Biochemist: The target is a DUF3263 domain-containing protein from Mycobacteriaceae: MDSFERVLLKFVLAWAPYGGPREDDVWLEFGMTAEQLCVRFARIVAGQIPKARALSAADRCLLERACRYLRHQRESGKRRA

The starting nanobody, numbered sequentially along its chain, is: EVQLLESGGGEVQPGGSLRLSCAASGFDSDIHRLSWYRQAPGKQREWVSYIRLLNRTNYAESVKGRFTISRDNAKNTLYLQMSSLRAEDTAVYYCAKSKYFGGRPPLQEENLVWGQGTLVTVKP

The predicted pose of the binder on its target:
């Protein structure tokens, strides 16, 4: 996992309790839309899962948090409105 | 608990160099804007430099080319390498962290967490 991928995962996870990062902040930091950031997040997670045993303990912990976040996002579409 | 602890201040001759450190704890430094400020005797505190996500940096014009901000994310430590020091650089230097995530400048000083400061004295 390179530094860009690590920062991107951490940024999204840090904003998760607040409903996700704001469009202006996403553009400032990554030069993309919030939708593009979400797609990139999921793509990073999918790409790191096969490599998980080669990751550091810190990066495996980060990957596990990111996997949990994606499951929660899928399930949140079933929450009361 | 978030803590910031500066060190590395001291006395130096004009033209000399110092490296300031700011040990950070209680947060993930690579997703926050980190800054150095300074306050000379009898003056208002002024911004010196910041580092934000992906190691993007900027400097006050008065220090550009002489000071270098950096960080070591593994040690959660912010640095300020100062060179070509002048008498006007004499000040208490503070590190500061934004309370929110990202590199956006804080709108108010209350949105910063401050260290205790470290004194840099450049002899006349």

Structural biologist: All structures and binding effects here are computed predictions, not measurements.

Biochemist: Is the first candidate, R56→D, affinity-enhancing, affinity-reducing or neutral?

Structural biologist: Strongly affinity-reducing, by prediction. R56, in CDR2, hydrogen-bonds to the backbone of target E29, and the aspartate variant cannot be placed reliably. That acidic neighbourhood may repel another negative charge.

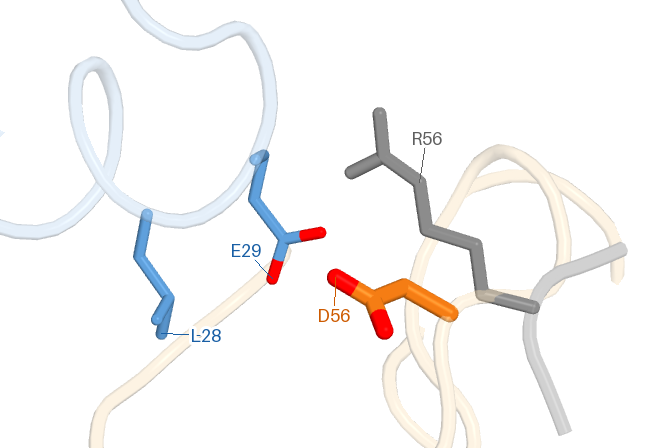
R56→D near target L28 and E29, with the old side chain gray, the new one orange and target residues blue. Each close-up shows one of several predicted models, with close polar atoms joined by dashes; only those that persist from model to model count as bonds in the text.

Biochemist: Is R104→V harmful or helpful to the complex?

Structural biologist: Harmful, in the model. This CDR3 position trades a salt bridge with target D25 for packing against target L28, while binder L53 gains contact with target F30. The nonpolar contacts apparently fail to repay the lost charge pair.

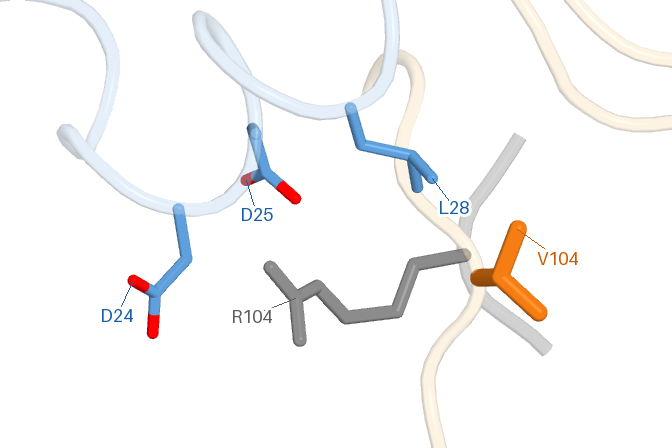
R104→V beside target D24, D25 and L28.

Biochemist: Would L53→R bind less well than the working design, still our starting sequence?

Structural biologist: Yes, far less well, by prediction. In CDR2, L53 rests against target V7, F11 and E29; arginine leaves no dependable binding geometry. Its charge probably suits this largely nonpolar patch poorly, despite the nearby glutamate.

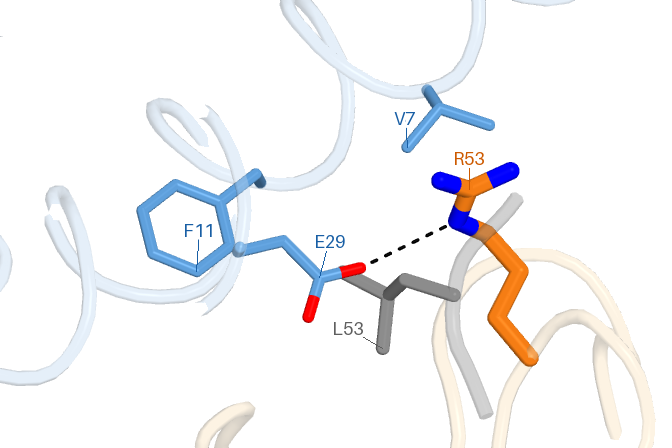
L53→R with target V7, F11 and E29.

Biochemist: How would you classify D30→E?

Structural biologist: As predicted to enhance affinity, so it enters the working design. This CDR1 residue keeps its salt bridge with target K10 and now also packs against target V7. The extra methylene plausibly supplies reach and nonpolar surface without sacrificing charge.

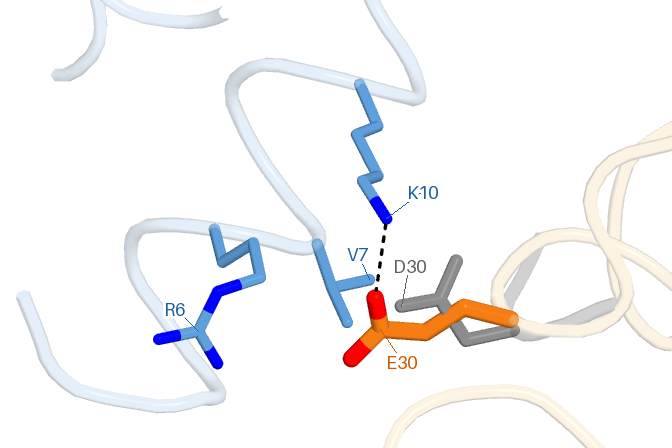
D30→E beside target R6, V7 and K10.

Biochemist: Does L53→R + F101→V + R104→W help or harm?

Structural biologist: It is predicted to harm greatly, leaving no credible arrangement. Besides replacing L53, it removes the CDR3 ring lying against target A14, W15 and Y18, and the salt bridge to target D25. L53→R was already damaging alone, but the mutations' shares cannot be separated here.

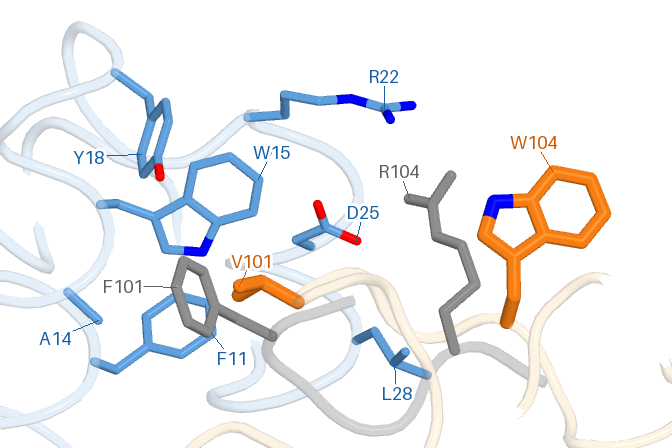
R104→W and F101→V laid onto the earlier design's pose, near target W15, Y18, R22 and D25.

Biochemist: Would D28→Y weaken binding?

Structural biologist: Yes, predicted binding falls sharply, and the placement becomes uncertain. D28, in CDR1, both packs against target K10 and forms a salt bridge with it. A bulky, neutral tyrosine cannot supply that charge pairing, which may explain the loss.

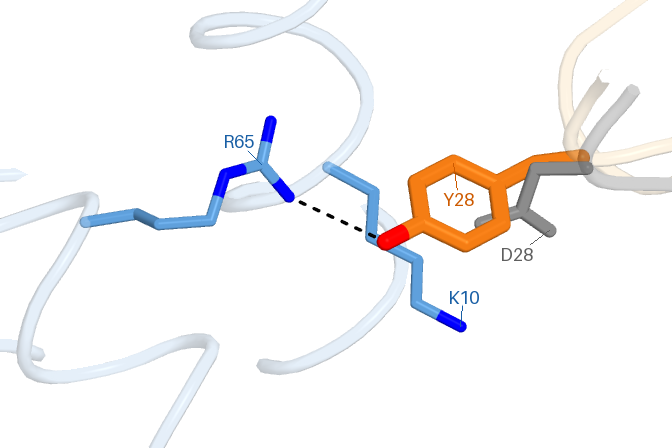
D28→Y with target K10 and R65.

Biochemist: Which affinity class does L53→K fall into?

Structural biologist: Strongly reducing, as computed, with no well-defined complex. Lysine echoes arginine, strengthening the inference that a long, charged side chain is unwelcome where leucine meets target V7 and F11.

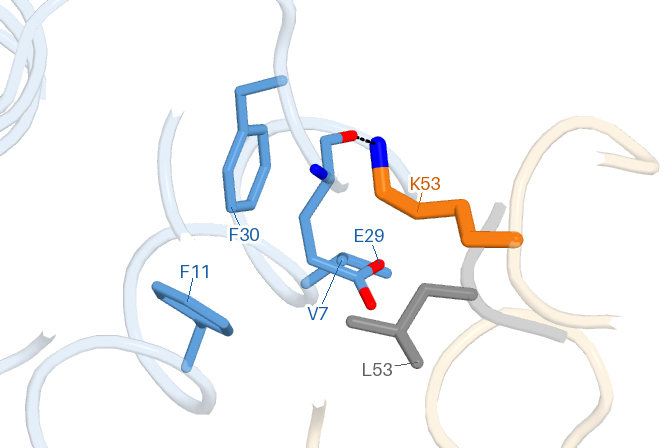
L53→K among target V7, F11, E29 and F30.

Biochemist: Is L53→V + L54→E + R104→N helpful or harmful?

Structural biologist: Very harmful in the prediction, which offers no trustworthy pose. Binder L54, in CDR2, normally covers target F4 and V7, where burying glutamate could be costly. The candidate also shortens binder residue 53 and removes the charge pairing with target D25, so no single mutation takes the blame.

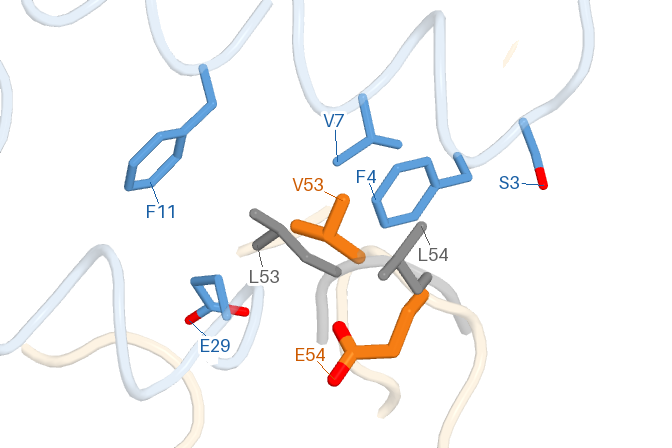
L53→V and L54→E laid onto the earlier design's pose, near target F4, V7, F11 and E29.

Biochemist: Would D28→S + R52→K + F101→D bind less well than the working design?

Structural biologist: Yes, much less well, the model suggests, and its position is unresolved. Binder D28 pairs with target K10, and R52, in CDR2, with target E29. Serine drops the charge, lysine changes the pairing geometry, and aspartate offers an acid to the aromatic patch around target W15. Any of these could contribute.

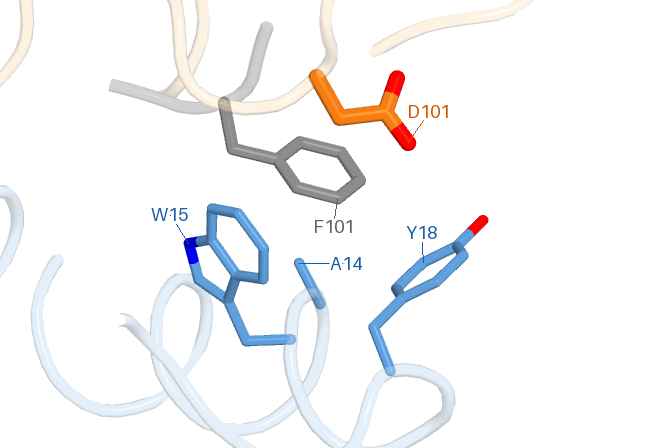
F101→D laid onto the earlier design's pose, beside target A14, W15 and Y18.

Biochemist: How does L54→R + F101→M + R104→K classify?

Structural biologist: As strongly affinity-reducing in the model, without a reliable docking arrangement. Methionine stays nonpolar and lysine stays positive, so I suspect the arginine, which replaces leucine against target F4 and V7. However, nothing isolates that mutation.

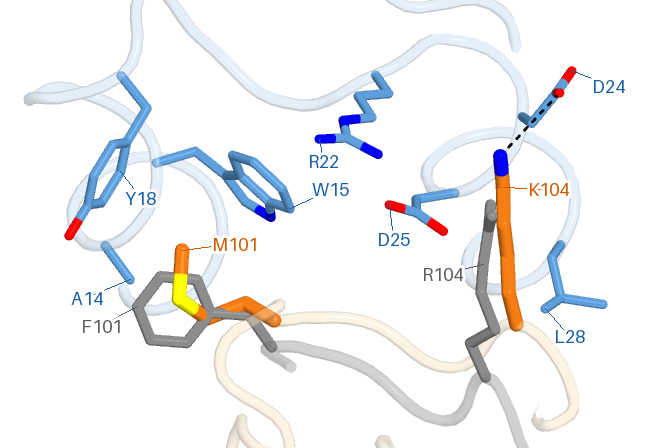
F101→M and R104→K with target W15, Y18, D24 and D25.

Biochemist: Does D28→E harm or help the complex?

Structural biologist: The predicted harm is large. Glutamate still touches target K10, but the salt bridge disappears. The same lengthening that helped at binder position 30 seems here to put the carboxylate out of register.

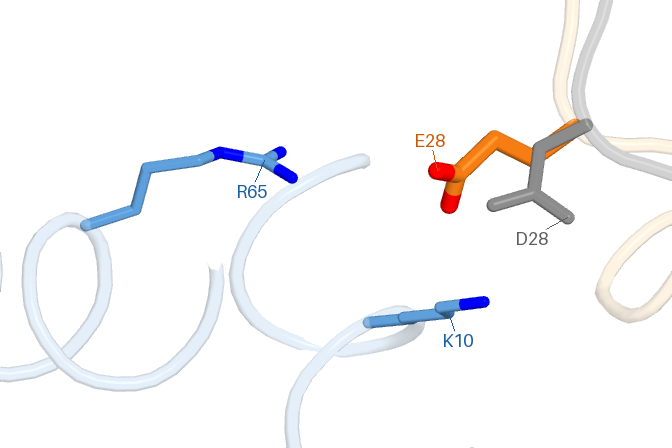
D28→E near target K10 and R65.

Biochemist: Would F101→P bind less well?

Structural biologist: No, it is expected to bind better, and joins D30→E in the working design. Proline keeps the packing against target A14 and W15 and adds a hydrogen bond from its backbone to W15. It gives up target Y18, but binder Y100 now lies against both those aromatic residues. Binder I31 also reaches target F11, although binder R56 loses its bond to the target's E29 backbone. Proline may hold CDR3 in a better-fitting shape.

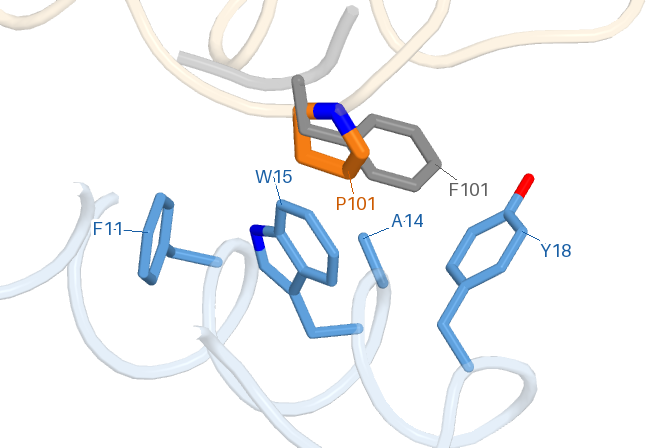
F101→P with target F11, A14, W15 and Y18.

Biochemist: Is I31→V enhancing, reducing or neutral for affinity?

Structural biologist: Neutral, by prediction, so the working design keeps isoleucine. Either residue at this CDR1 position contacts target K10 and F11, suggesting the extra carbon is dispensable. Binder R104 gains packing against target D25 and L28 without evident benefit.

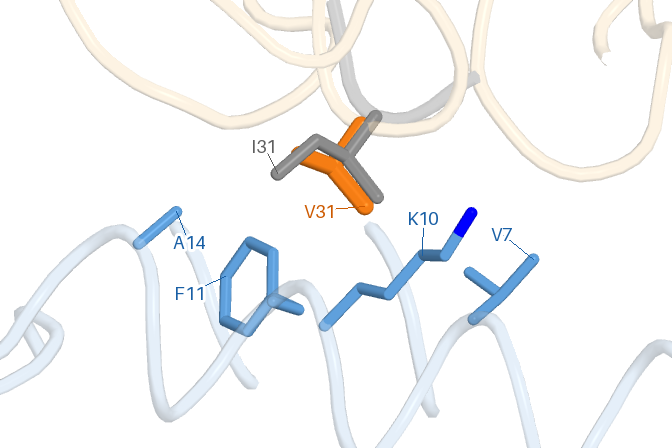
I31→V among target V7, K10, F11 and A14.

Biochemist: Is G103→F harmful or helpful?

Structural biologist: Very harmful, as modelled. This CDR3 residue keeps its backbone hydrogen bond to target E29 and gains packing on target L28, while target F11 exchanges contact with binder I31 for binder P101. Those contacts don't explain the drop; perhaps the loop needs glycine's conformational freedom.

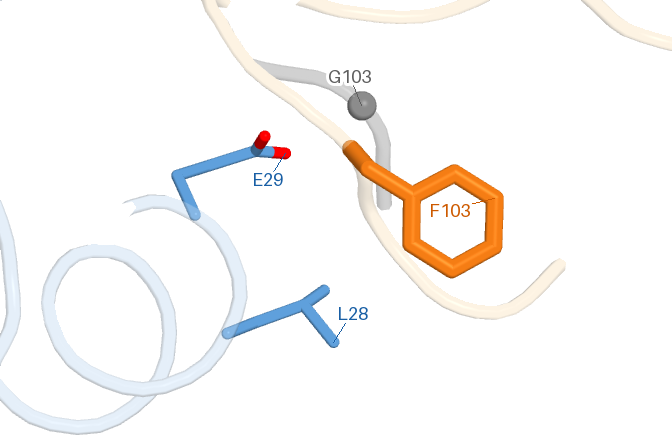
G103→F beside target L28 and E29.

Biochemist: Would I31→V + H32→Y + L53→P bind less well than the working design?

Structural biologist: No, predicted binding improves, and all three mutations are carried forward. Binder V31 contacts target V7 as well as K10 and F11. Binder Y32 just grazes target A14, whereas histidine had no steady contact. Binder P53 keeps target E29 but releases V7 and F11. Meanwhile, binder R52 and R56 hydrogen-bond to the backbone of target L28, with R52 also packing against that residue. CDR2 may be settling differently, though no individual mutation can take the credit.

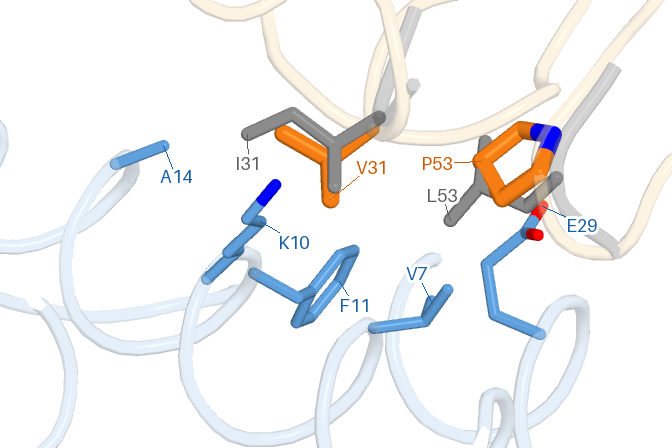
I31→V and L53→P with target V7, K10, F11, A14 and E29.

Biochemist: How would you classify E30→R?

Structural biologist: As strongly affinity-reducing, by prediction, with no convincing bound arrangement. Binder E30 packs against target V7 and pairs with target K10, so reversing its charge probably turns attraction into repulsion.

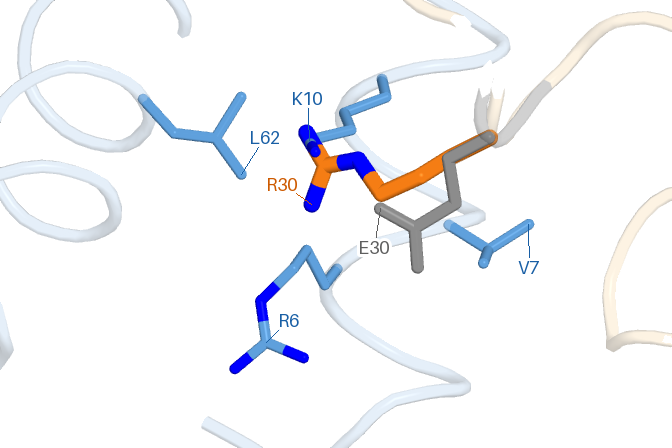
E30→R laid onto the earlier design's pose, near target R6, V7 and K10.

Biochemist: Which design is best overall?

Structural biologist: The one carrying D30→E + I31→V + H32→Y + L53→P + F101→P. It has a confidently modelled interface and is predicted to bind far better than the start: EVQLLESGGGEVQPGGSLRLSCAASGFDSEVYRLSWYRQAPGKQREWVSYIRPLNRTNYAESVKGRFTISRDNAKNTLYLQMSSLRAEDTAVYYCAKSKYPGGRPPLQEENLVWGQGTLVTVKP

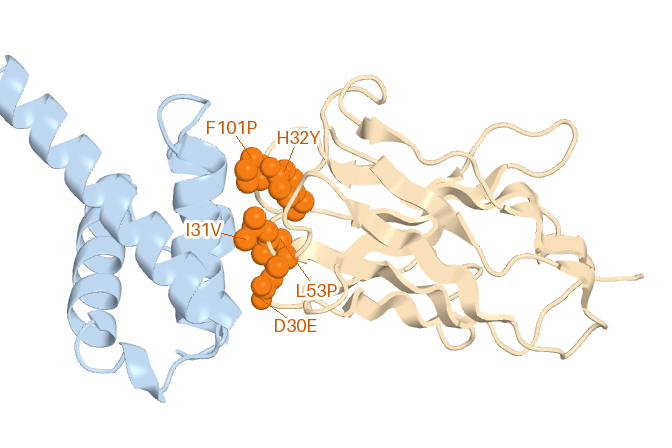
The whole final complex, with the target pale blue, the binder pale orange and side chains that differ from the start as orange spheres.

Biochemist: What does this target want from a binder?

Structural biologist: In CDR1, the predictions favor acids of particular lengths around target K10: aspartate at 28 and glutamate at 30. They favor nonpolar side chains at binder 31 and 54, covering the target's helical patch of F4, V7 and F11.

In CDR2, they favor R52 pairing with target E29 and R56 reaching the nearby target backbone, with proline accommodated at 53, at least alongside V31 and Y32. In CDR3, they favor Y100 and P101 across target A14, W15 and Y18, glycine at 103, and R104 pairing with target D24 and D25 despite the like charge of target R22 nearby.

The binder changes to avoid are positive charge at 30 or 53, aspartate at 56, a larger residue at 28, a bulky ring at 103, and trading the charge at 104 for nonpolar packing. Charge at 54 also looks unfavorable, though that evidence comes only from combined mutations.